Reading the interface between a nanobody and an acyl carrier protein

The starting design is a 120-residue nanobody that sets all three CDR loops against a largely helical patch of an acyl carrier protein from Paenibacillus. Every structure and binding effect here is a computed prediction, not an experimental finding.

Target: MNIKDIVRTSILECIHFNMSETDFSDEVSLGETIGLDSMSYIQVVVTIEDKIGISLSDEVLNIYEVKTFSDLCRAVEKSISEGEKIGQT

Starting design: EVQLVESGGGLVQPGGSLRLSCTTSTSLRYILEMGWYRQAPGKQRELVASISRNRRTNYADSMKGRFTISRDNARNTVFLEMNNLTTEDTAVYYCNARAFGPGWLLRTYWGQGTQVTVSS

Predicted starting complex, target first:
């Protein structure tokens, strides 16, 4: 499972633009550069959940710690690891 | 804007049970946390139970396992099952939602409340 590809695809589906893969370097800001707002951010989270079939942890919604593309990827990766341990349905 | 409608309150004898419902205008998948609070006459509003988007629950210590919070995403509804009620549980019960509002602000939304009265 390639977490970066899943997150990139989910963002692209929510923002109505075709951006090149180079626009999603690790340090790209979700808000300032990609242009997500609170509603599109939660829509991205829901879209990721639909693709992976697992509910993401509440930490993914901590907007003070999740600011860049890599931050979101790490939060998703951590959620998958913790969800498998918890046995979420 | 999240609107919340509570139902299920009423009069019940001590030892009885009630199930409260809170239906939301917005899909629960977009709401960070739902909760139940209560306020008895002359007292401050206090947390009863909450449930996060990822179904993590929290209960006030005084509930002693008598209350259960749950959520039904398909019906956009959160429930509070209340068992072994005593007169000290008499209060107005409020549904609460925490969700993102405009400008990345986390906002709290409240229902109008439903009365629960435990009396002989």
């Amino acid at each position: 499972m390639n977490i970066k590809d899943i997150v990139r695809t989910s963002i692209l589906e929510c923002i109505h633009f075709n951006m090149s893969e180079t626009d999603f370097s690790d340090e790209v800001s979700l808000g300032e550069t990609i242009g997500l707002d609170s509603m599109s951010y939660i829509q991205v989270v829901v879209t990721i959940e639909d693709k992976i079939g697992i509910s993401l942890s509440d930490e993914v919604l901590n907007i003070y710690e999740v600011k860049t593309f890599s931050d979101l990827c790490r939060a998703v990766e951590k959620s998958i690891s913790e969800g498998e341990k918890i046995g979420q349905t | 804007e999240v609107q919340l409608v509570e139902s299920g309150g009423g009069l019940v004898q001590p030892g009885g049970s009630l199930r409260l419902s809170c239906t939301t205008s917005t899909s629960l998948r977009y709401i960070l946390e739902m909760g139940w609070y209560r306020q008895a006459p002359g007292k401050q509003r206090e947390l009863v139970a909450s449930i996060s988007r990822n179904r993590r629950t929290n209960y006030a210590d005084s509930m002693k396992g008598r209350f259960t919070i749950s959520r039904d995403n398909a019906r956009n509804t959160v429930f509070l099952e209340m068992n072994n009620l005593t007169t000290e549980d008499t209060a107005v019960y409020y549904c609460n939602a925490r969700a993102f509002g405009p400008g990345w602000l986390l906002r709290t939304y409240w229902g109008q409340g439903t009365q629960v009265t435990v009396s002989s």

Numbering runs sequentially along each chain and follows no antibody scheme. In CDR1, R29 forms salt bridges with target E49 and D50, while Y30 and L32 cover mostly nonpolar surface. In CDR2, S52 and the backbone of N54 hydrogen-bond to target D58, and R53 pairs with target E49. In CDR3, F100, G101 and W104 gather around target S38. Every swap is in the binder, and each variant is built from and compared with the incumbent, the best design so far.

Problem: The Y30L variant and the incumbent are predicted to bind about equally. True or false?

Solution: False; the variant is predicted to bind worse. Y30 lies against target I42, Q43 and V46, and with leucine the complex cannot be modelled reliably. The broad ring may cover this stretch of helix better than a smaller, branched side chain.

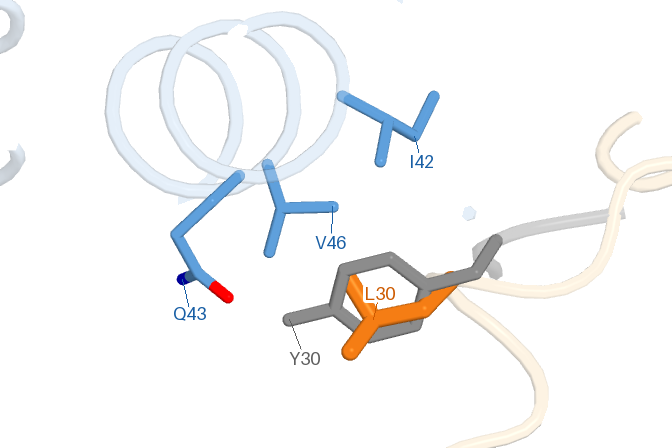
Y30L beside target I42, Q43 and V46, with the old side chain gray, the new one orange and target residues blue. Each close-up shows one of several predicted models, with close polar atoms joined by dashes; only those that persist from model to model count as bonds in the text.

Problem: Does W104Q reduce predicted binding?

Solution: Yes, it reduces it. W104 touches target D37, S38, Y41 and I63, whereas glutamine reaches only I63. The large indole probably spans a surface that a slim polar chain cannot.

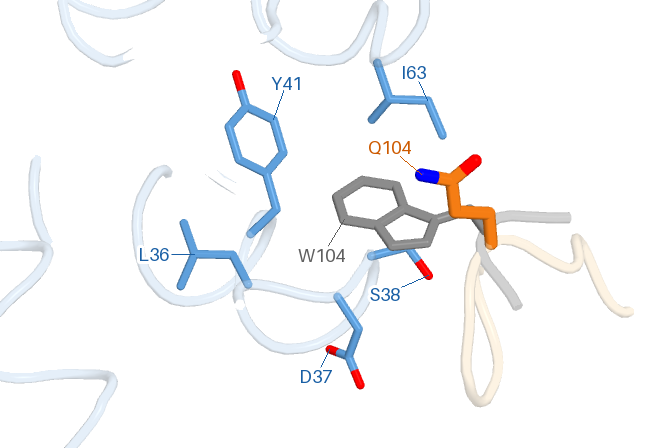
W104Q with target L36, D37, S38, Y41 and I63.

Problem: What happens to binding when the binder carries Y30N/N54R?

Solution: It is expected to deteriorate sharply. The swaps remove the ring lying on the target helix and put a long cation where N54 meets target S57 and D58. No dependable pose emerges, and the cost cannot be divided between them.

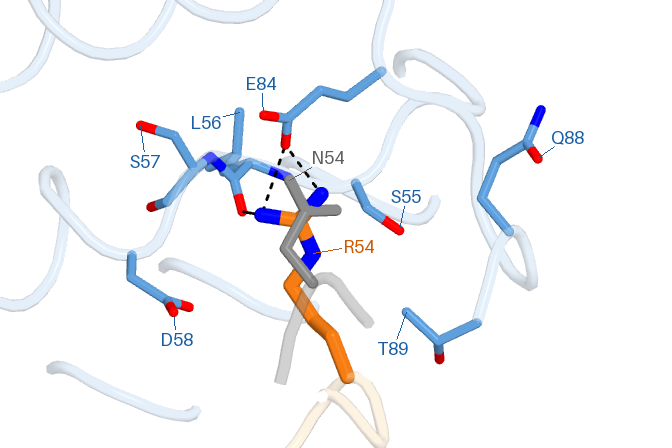
N54R with target residues including S55, L56, S57 and D58.

Problem: Pick the word for the R29N variant's predicted binding: stronger or weaker?

Solution: Much weaker. R29 rests on target V46 and reaches the acidic E49 and D50. The variant's placement is uncertain, but a short, neutral asparagine cannot supply those salt bridges.

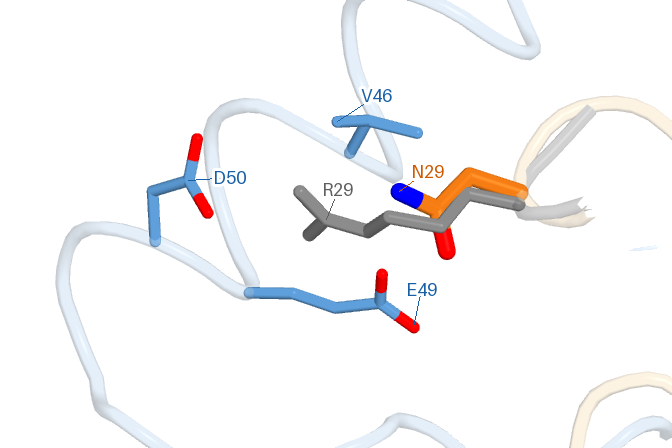
R29N, overlaid on the incumbent's pose, with target V46, E49 and D50.

Problem: Is the binder predicted to bind better with L32F/S52E?

Solution: No, far worse. In the incumbent, L32 touches target L61 and S52 hydrogen-bonds to target D58; the variant's contacts are unresolved. Glutamate may repel D58, or phenylalanine may crowd L61, but neither swap is tested alone.

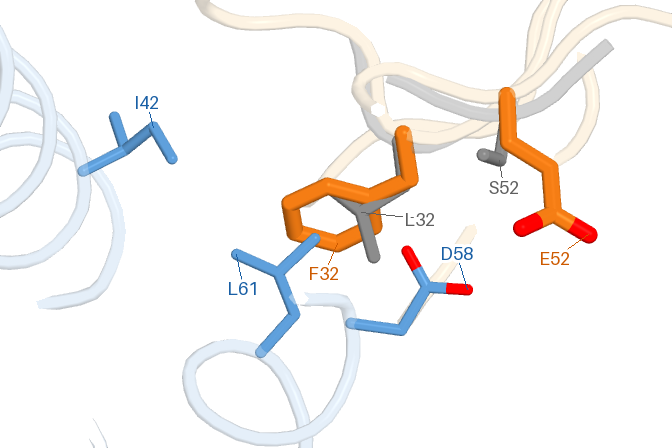
L32F/S52E with target I42, D58 and L61.

Problem: The S52A/F100Y variant matches the incumbent in predicted binding. True or false?

Solution: False; it is predicted to bind worse. Alanine loses the hydrogen bond to target D58 and only grazes it. Y100 keeps target I63 and gains a hydrogen bond to the backbone of target L61, but gives up target S38. The gain apparently fails to cover the losses, though either swap could be responsible.

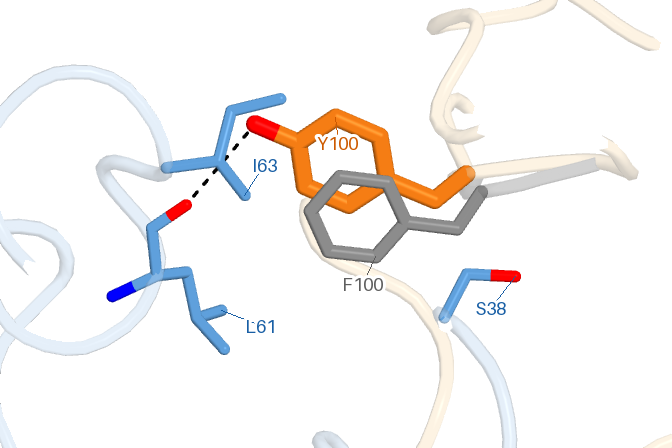
F100Y with target S38, L61 and I63.

Problem: Does R107E reduce predicted binding?

Solution: No, it increases it, and this variant becomes the incumbent. The swap reverses a charge in CDR3, but neither side chain keeps a lasting contact with the target, so contacts do not explain the gain.

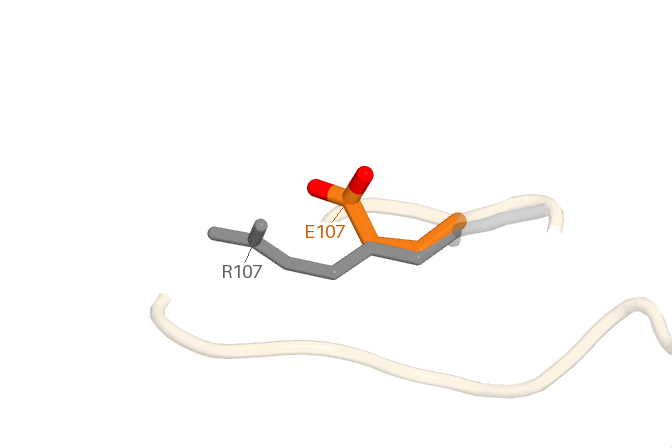
R107E, with no target residue near enough to draw.

Problem: What happens to binding when the binder carries Y30L/R53N?

Solution: Predicted binding falls steeply, and the pose becomes unreliable. Besides the Y30 ring, the variant loses an arginine that touches target I42 and pairs with target E49. Y30L alone costs less on the starting design, which suggests that R53N adds harm.

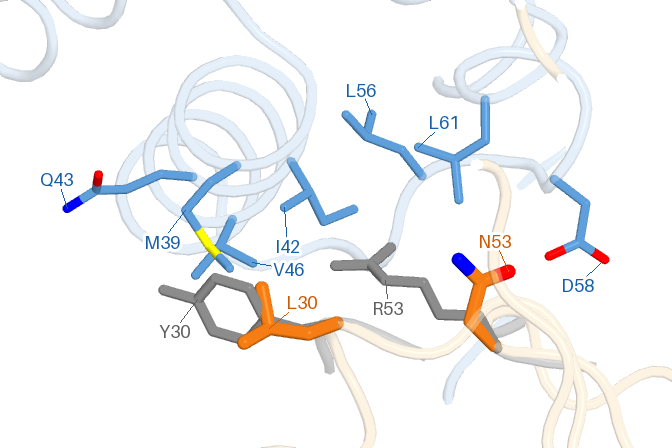
Y30L/R53N, overlaid on the incumbent's pose, with target residues including I42, Q43, V46 and L61.

Problem: Which word fits the L105G/L106I variant's predicted binding: stronger or weaker?

Solution: Stronger, and both swaps join R107E in the incumbent. One removes a CDR3 side chain and the other moves a branch point, yet neither position steadily touches the target before or after. Glycine might help the loop settle around W104, but the contacts give no explanation, and neither swap can take the credit alone.

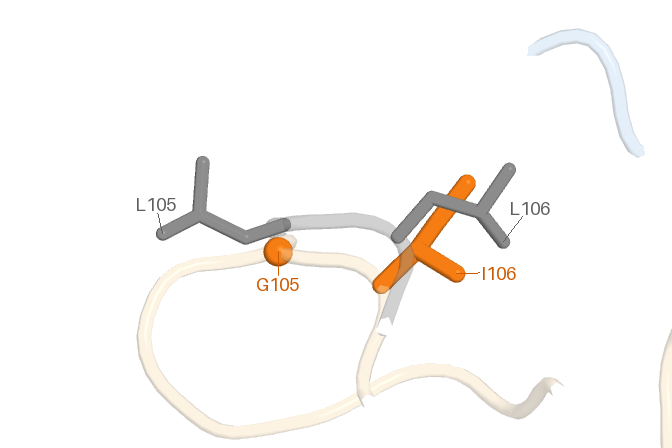
L105G/L106I, with no target residue near enough to draw.

Problem: Is the binder predicted to bind better with S52I?

Solution: No, worse. Isoleucine presses against target D58 without serine's hydrogen bond, and the bond from the binder's N54 backbone to D58 disappears too. A small hydroxyl seems to suit this carboxylate, which also fits the losses of the variants containing S52A and S52E.

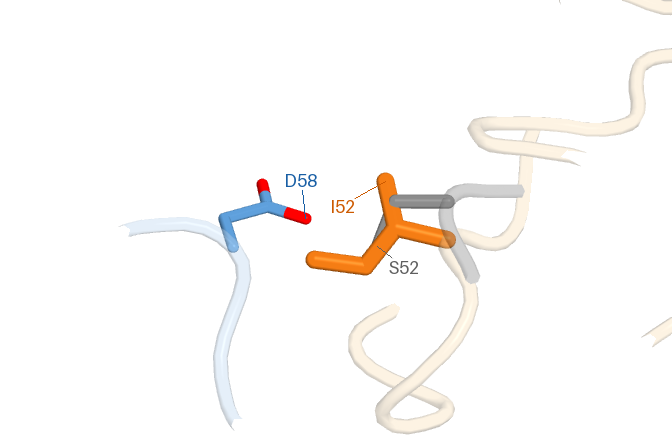
S52I with target D58.

Problem: The R29L variant and the incumbent are predicted to bind about equally. True or false?

Solution: False; the variant's predicted binding is far worse. Leucine keeps the contact with target V46 but loses arginine's hydrogen bond to that residue's backbone and its salt bridges to target E49 and D50. Nonpolar contact alone appears insufficient here.

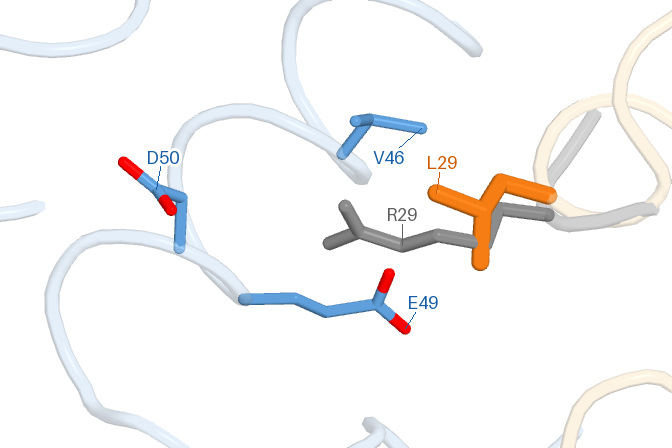
R29L with target V46, E49 and D50.

Problem: Does R29M reduce predicted binding?

Solution: Yes, greatly. Methionine is long and flexible like arginine but has no charge to offer target E49 and D50, and the variant finds no trustworthy pose. Together with R29N and R29L, this points to arginine's charged, hydrogen-bonding tip as the important part.

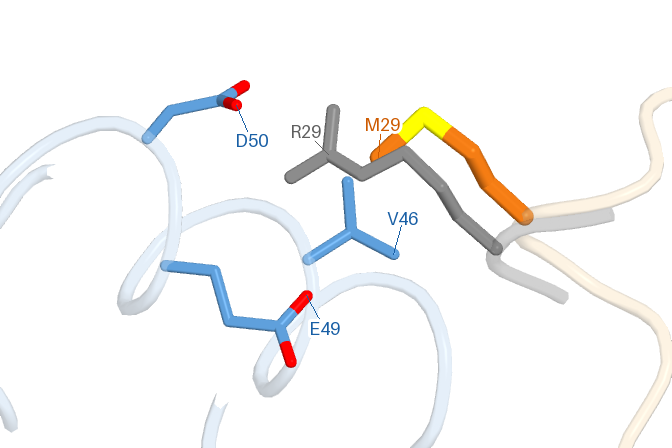
R29M with target V46, E49 and D50.

Problem: What happens to binding when the binder carries N54I?

Solution: It is expected to deteriorate greatly. N54 leans on target S57 and hydrogen-bonds through its backbone to target D58. Isoleucine touches both but loses the bond, perhaps because a side chain branched so near the backbone restricts the loop's shape.

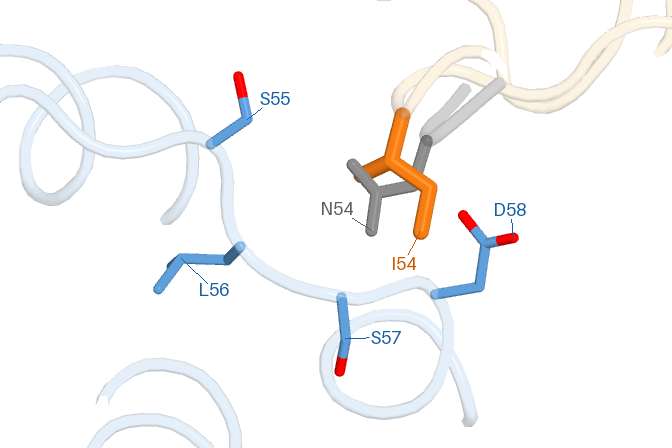
N54I with target S55, L56, S57 and D58.

Problem: Pick the word for the N54G variant's predicted binding: stronger or weaker?

Solution: Stronger, so the incumbent now carries N54G as well. Glycine gives up the contact with target S57 but keeps the backbone hydrogen bond to target D58. Backbone geometry probably matters more here than side-chain contact, a reading consistent with N54I and the variant containing N54R.

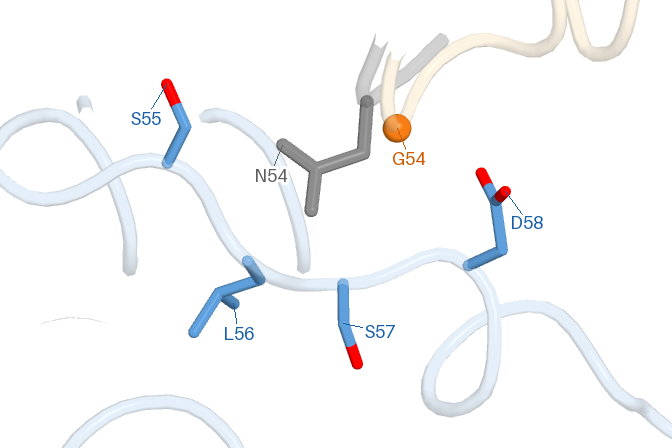
N54G with target S55, L56, S57 and D58.

Problem: Is the binder predicted to bind better with T108D?

Solution: No, about the same, and the incumbent stays. Neither threonine nor the negatively charged aspartate makes a persistent contact with the target from this CDR3 position.

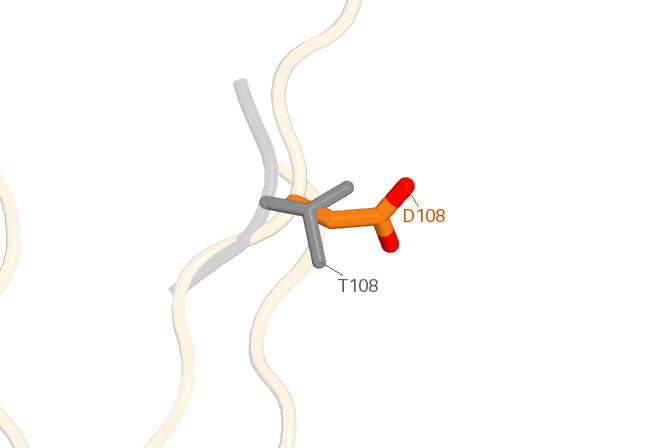
T108D, with no target residue near enough to draw.

Problem: The G103W variant matches the incumbent in predicted binding. True or false?

Solution: True, they are about equal, and the swap is not kept. Neither glycine nor the much larger tryptophan settles against the target. The binder's neighboring W104 loses its contact with target L36, apparently at little cost.

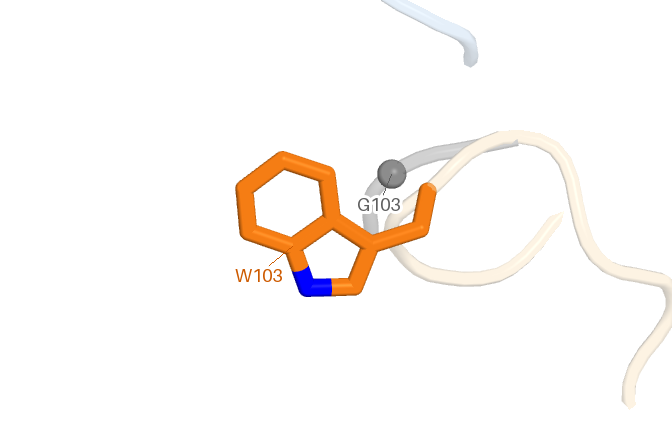
G103W, with no target residue near enough to draw.

The best design overall carries N54G/L105G/L106I/R107E and is predicted to bind far better than the starting design.

Final design: EVQLVESGGGLVQPGGSLRLSCTTSTSLRYILEMGWYRQAPGKQRELVASISRGRRTNYADSMKGRFTISRDNARNTVFLEMNNLTTEDTAVYYCNARAFGPGWGIETYWGQGTQVTVSS

Its interface is modelled with moderate confidence. It includes a salt bridge from binder R56 to target D58 that is absent at the start and cannot be assigned to a particular swap.

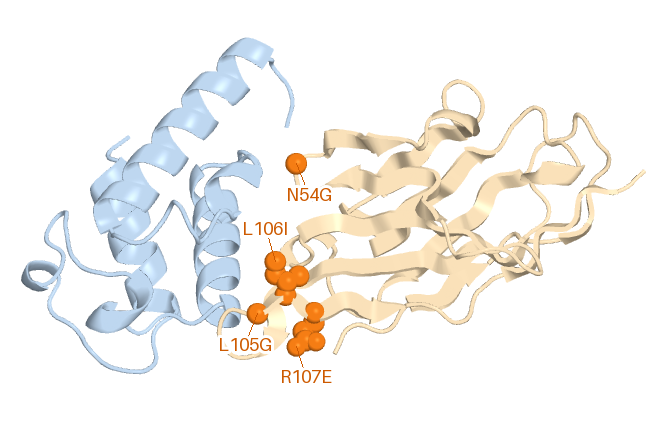
The final complex, with the target pale blue, the binder pale orange and the changes N54G/L105G/L106I/R107E as orange spheres.

For this target, the predictions favor a binder that meets acidic residues with positive charge and hydrogen bonds, and covers the nearby nonpolar surface with rings. Arginine at binder position 29 is the clearest preference, facing target E49 and D50 with likely help from R53. Target D58 is best served by a small hydroxyl at binder position 52 and a backbone hydrogen bond from position 54, where glycine does best of the residues tried. Binder Y30 suits target I42, Q43 and V46, and binder W104 suits the patch around target Y41 and I63. Binder L32 and F100 add nonpolar contact, though neither is tested alone.

The predictions also favor G105 with I106, and E107, in the binder's CDR3, for reasons the contacts do not reveal. They argue against neutral replacements for R29, smaller nonaromatic residues at 30 or 104, and bulky branched side chains at 52 or 54.